Target, a gamma-butyrobetaine hydroxylase-like N-terminal domain-containing protein from Chloroflexota: MMNNYLVPVSFLLDEEKRQLILTWSDEHESLHNWETLRWACPCAWCAGEGGQPGMLQSRQSLTSEETTLDNLQPVGRYGLTPIWEDGHKTGIYTFEKLRAMCECDECKKNASQAERYPKR

Starting minibinder, 86 residues: QLLDFNITKYYEDDGELRYVATNAIKGKTSEEIKKELKEKKKEIIKEVEKKLKKKGLEEYEPFLTIIIGKKDGYSYIKVVLRKKKN

The site centred on the target segment from Val9 to Glu15, which paired with the binder's third strand through backbone hydrogen bonds from Thr65, Ile67 and Gly69. Binder Leu64 and Ile66 rested on a hydrophobic patch including target Phe11, Leu72 and Pro74, while the binder's fourth strand ran past target Asn71 and Arg77. All structures and outcomes here were computed, not measured in a laboratory.

## Step 1: I67L

I67L ranked far worse than the starting design. Binder Ile67 had hydrogen-bonded to the backbone of target Phe11 and Leu13 and leaned on Leu12; with leucine, the binder could not be placed reliably. Isoleucine's β-branching favors strands and may have supported this pairing.

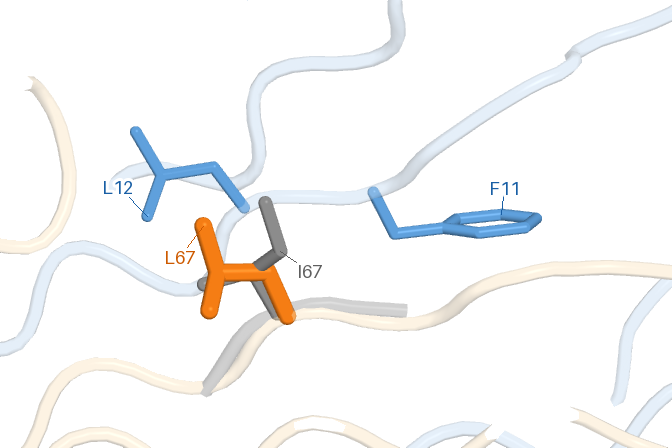
I67L near target Phe11 and Leu12, with the old side chain gray, the new one orange and target residues blue. In every panel, a dashed line is a polar contact in that particular model; only those that persist from model to model count as bonds in the text.

## Step 2: I66K

I66K was predicted to be severely damaging. Binder Ile66 had nestled against target Phe11, Leu72 and Pro74, and lysine left the binding arrangement uncertain. Burying a charge among these nonpolar groups was probably costly.

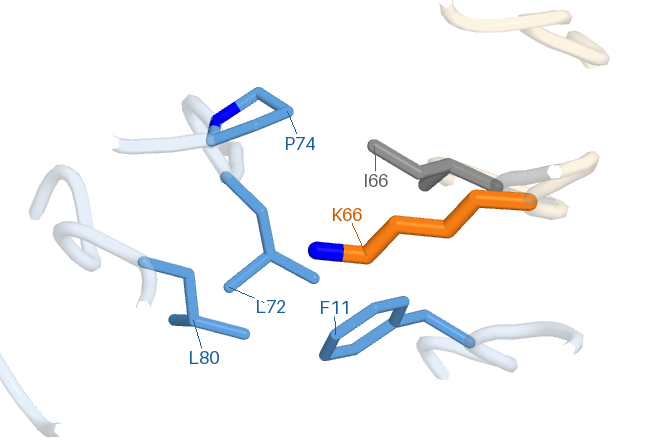
I66K laid onto the earlier pose, with target Phe11, Leu72, Pro74 and Leu80.

## Step 3: G69K

G69K ranked better and became the baseline. Binder Lys69 kept glycine's backbone bonds to target Leu13 and Glu15 and added packing against Asp14, which also gained a hydrogen bond from binder Ser30. Lysine plausibly suited both the strand and its acidic surroundings.

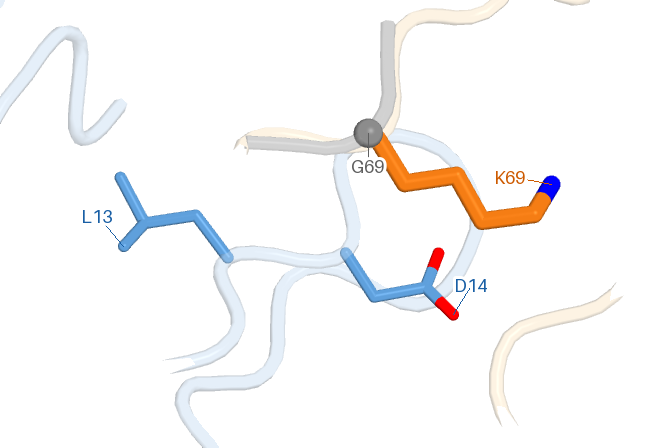
G69K beside target Leu13 and Asp14.

## Step 4: K78Q

With K78Q, predicted binding was stronger, and the change was kept. On the binder's fourth strand, Lys78 had hydrogen-bonded to target Asn71, which glutamine only grazed. The benefit may have arisen on the first strand, where binder Tyr10 gained a hydrogen bond to target Asn71 and binder Tyr11 engaged target Pro74. Some other contacts, including binder Ser30's new bond, lapsed.

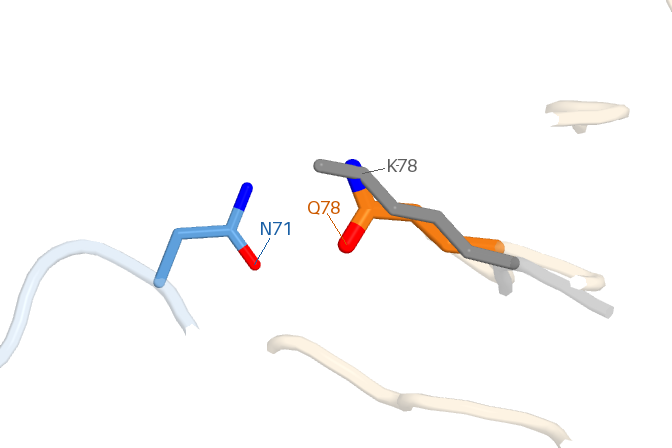
K78Q beside target Asn71.

## Step 5: D13P

D13P ranked far below the baseline. Asp13, on the binder's first strand, had touched target Val75 and hydrogen-bonded to the Gly76 backbone. Proline merely brushed target Lys89, and binder Tyr10 and Tyr11 lost contacts too, suggesting that its rigid ring disturbed the strand.

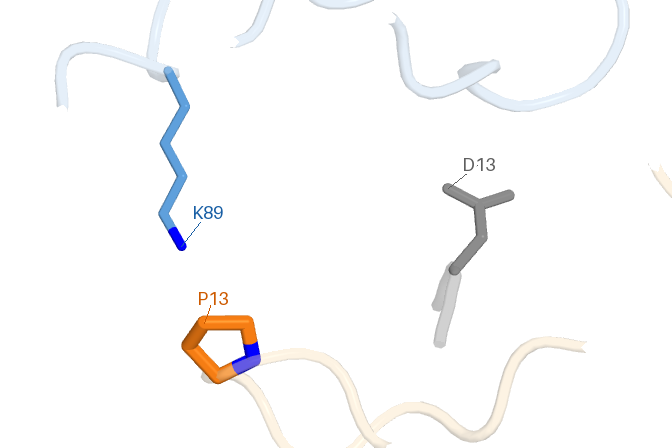
D13P near target Lys89, with the old binder laid onto the new pose.

## Step 6: K70V

K70V made the design much less likely to bind, by the model. Lys70, on the binder's third strand, had only skimmed target Glu15, yet valine yielded no dependable complex. Lost charge attraction was possible, but so faint a contact hardly explained the drop.

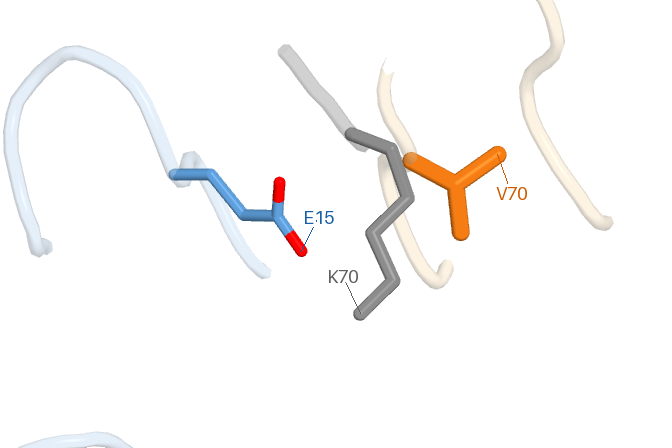
K70V beside target Glu15.

## Step 7: Q78V

Predicted binding was far weaker with Q78V. Binder Gln78's light touch on target Asn71 gave way to no lasting contact, and binder Tyr10 lost its hydrogen bonds to target Asn71 and Leu72. Since glutamine outranked both lysine and valine, this position seemed to prefer a neutral polar group.

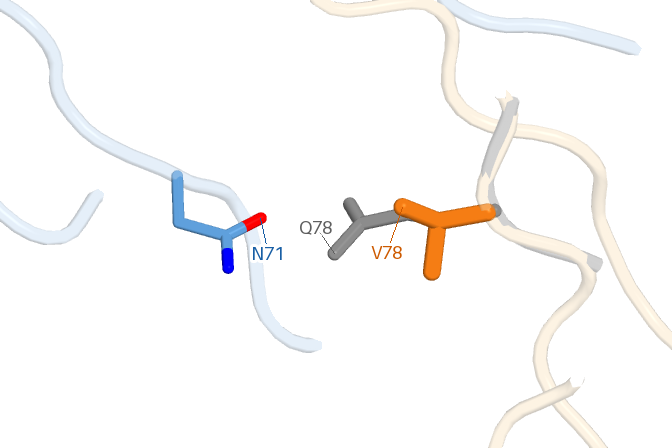
Q78V beside target Asn71.

## Step 8: Y11M

Y11M ranked worse. Binder Tyr11 had lain against target Gln73 and Pro74 and hydrogen-bonded to the latter's backbone. Methionine, lacking both ring and hydroxyl, held no stable contact, and nearby binder Asp13 also let go of the target.

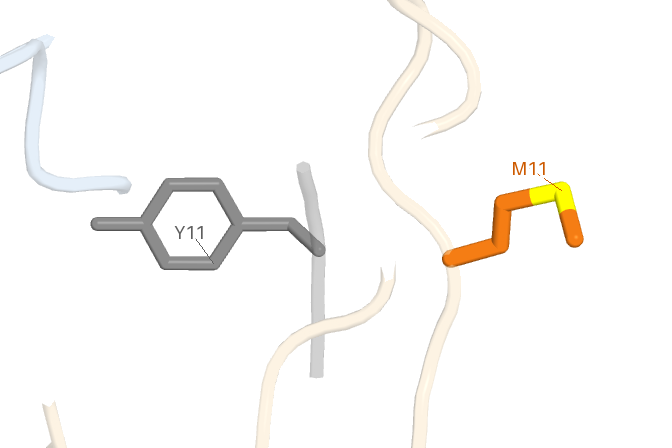
Y11M with the old binder laid onto the new pose and no target residue close enough to draw.

## Step 9: I67L

I67L, now made on the G69K+K78Q baseline, was predicted to be damaging. This time binder Leu67 retained the backbone bonds to target Phe11 and Leu13 and the packing against Leu12. The contacts did not explain the loss, though leucine's weaker strand preference remained a candidate.

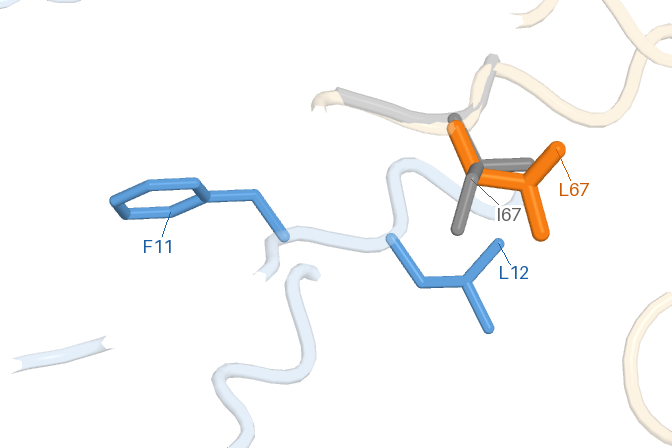
I67L beside target Phe11 and Leu12.

## Step 10: K70I

K70I ranked far worse. Where lysine had grazed target Glu15, binder Ile70 bonded to the backbone of target Leu13 and pressed against Asp14. However, the binder shifted, and its Tyr10 and Tyr11 lost contacts. Together with valine's result, this suggested that lysine helped align the strand beside the acidic residues.

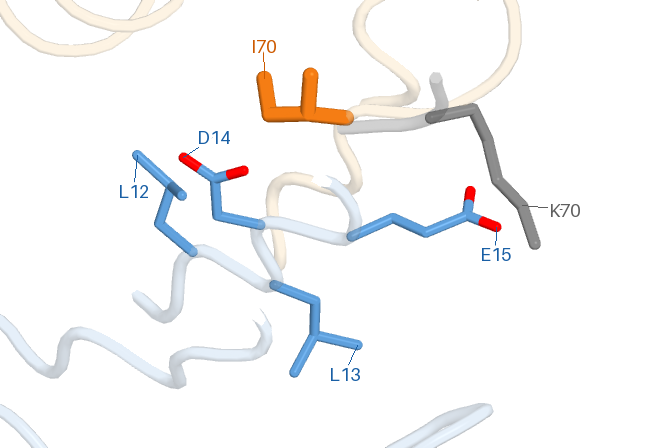
K70I with target Leu12, Leu13, Asp14 and Glu15.

## Step 11: I67P

By the model, I67P left the design far less likely to bind. Binder Ile67's pairing with target Phe11 and Leu13 gave way to an unresolved binding mode. Proline has no backbone amide hydrogen to donate, so it probably broke the hydrogen-bond ladder.

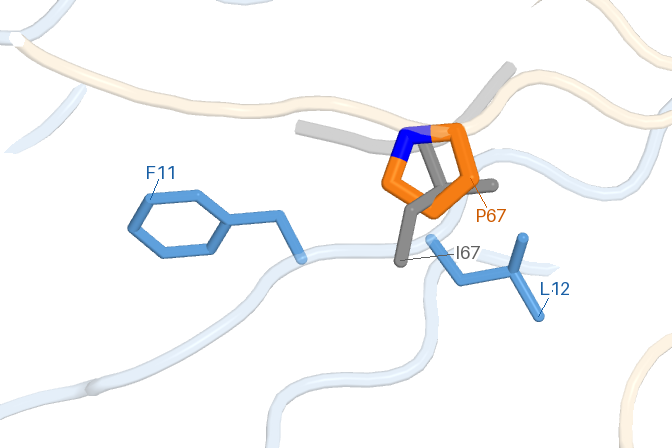
I67P beside target Phe11 and Leu12.

## Step 12: I66Y

I66Y was predicted to be highly damaging. Binder Tyr66 still met target Phe11 but traded Leu72 for packing and a hydrogen bond with Asn71, while binder Lys71 lost hold of target Glu15. Like lysine, tyrosine was perhaps too long and polar for this patch.

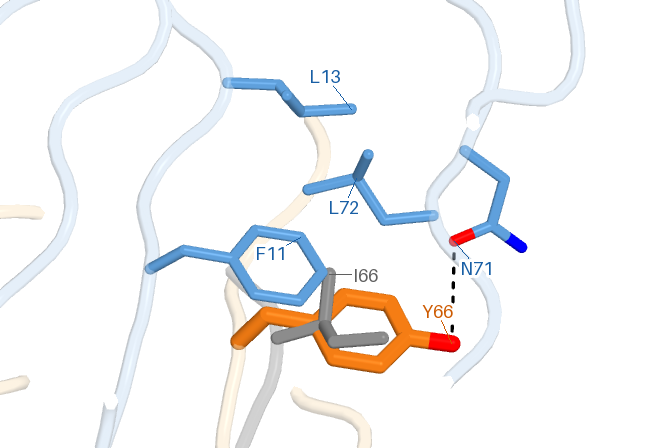
I66Y among target Phe11, Leu13, Asn71 and Leu72.

## Step 13: S30V

S30V was predicted to be tolerated, ranking about level with the baseline, and was not kept. On the binder's first helix, valine settled against target Leu12, which serine had scarcely reached. This extra hydrophobic contact brought no evident benefit.

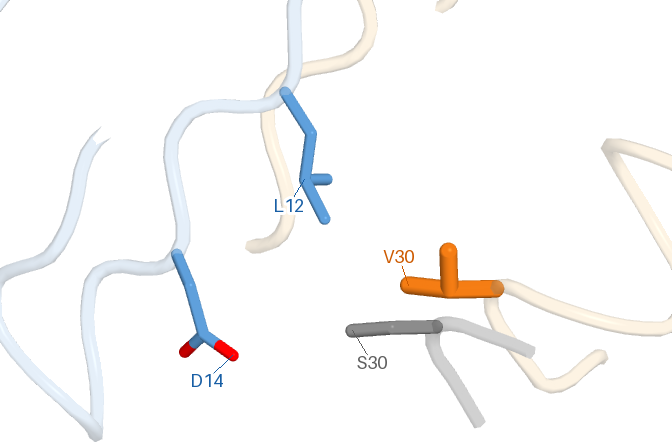
S30V near target Leu12 and Asp14.

## Step 14: D13K

Predicted binding was weaker with D13K. Binder Lys13 hardly reached target Val75 and lacked aspartate's bond to the Gly76 backbone; binder Tyr10 and Tyr11 also lost contacts. Neither lysine's nor proline's side chain accepts hydrogen bonds, which could explain why both ranked below aspartate.

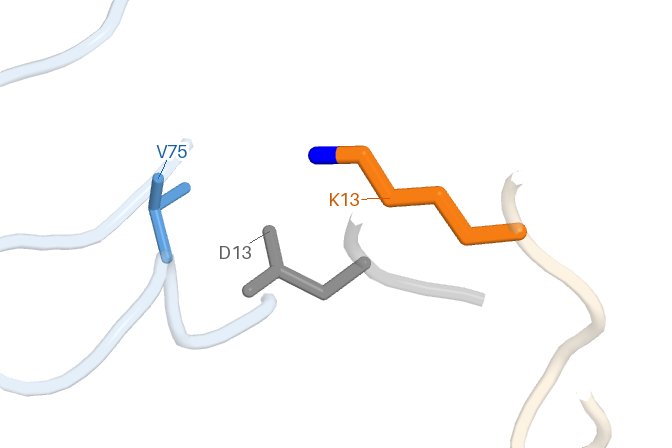
D13K near target Val75, with the old binder laid onto the new pose.

## Step 15: R82V

R82V was predicted to be advantageous and joined the baseline. Arg82, on the binder's fourth strand, had held a positive charge near target Arg77. Valine made little contact but probably relieved the repulsion, and binder Glu61 formed a salt bridge with that arginine. Binder Arg18 also reached target Gly76, although binder Ile66 and Ile68 lost some packing.

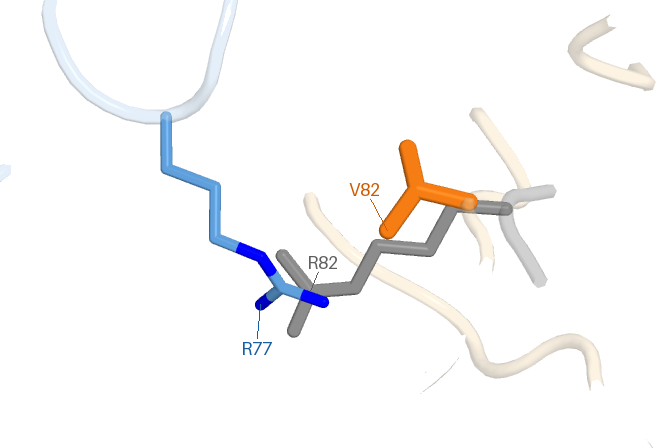
R82V beside target Arg77.

## Step 16: T65V

T65V ranked far worse. Binder Val65 kept threonine's backbone pairing with target Phe11 but lost that with Val9, even as binder Ile66 and Ile68 regained packing. The two side chains are similar in shape, so threonine's hydroxyl may have indirectly steadied this end of the strand.

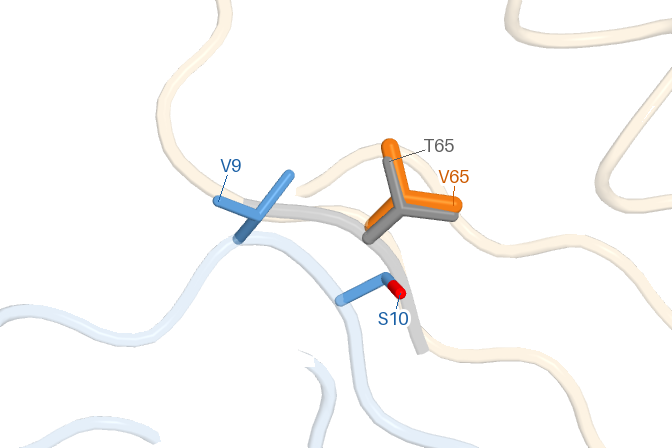
T65V beside target Val9 and Ser10.

## The resulting design

The best design, G69K+K78Q+R82V, ranked far above the start and had a confidently predicted interface: QLLDFNITKYYEDDGELRYVATNAIKGKTSEEIKKELKEKKKEIIKEVEKKLKKKGLEEYEPFLTIIIKKKDGYSYIQVVLVKKKN

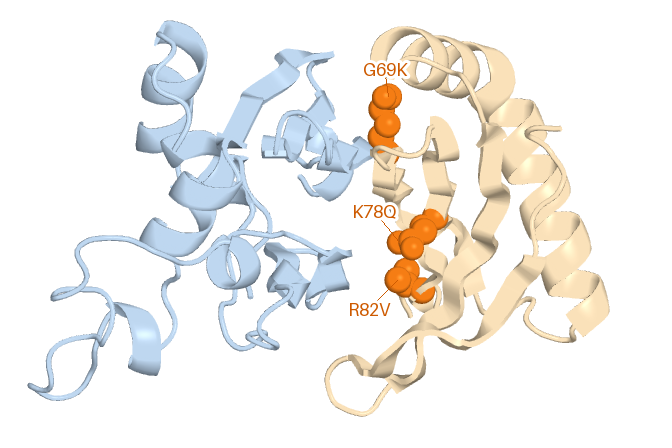
The final complex, with the target pale blue, the binder pale orange and the G69K+K78Q+R82V side chains as orange spheres.

The predictions favored a binder strand paired along target Val9 to Glu15, with threonine at 65, isoleucine at 66 and 67 against the hydrophobic residues, and lysines at 69 and 70 near target Asp14 and Glu15. In the final model, binder Lys70 formed a salt bridge with that glutamate.

Along target Asn71 to Arg77, they favored binder side chains able to hydrogen-bond: aromatic Tyr11, acidic Asp13 and neutral Gln78. Binder Tyr10 was never changed, but its bonds often vanished in lower-ranked designs. Binder position 82 did better small and uncharged, while position 30 accepted serine or valine.

On the binder, the predictions disfavored proline at 13 or 67, leucine at 67, charge or bulk at 66, positive charge at 13 or 82, and nonpolar replacements at 11, 65, 70 or 78.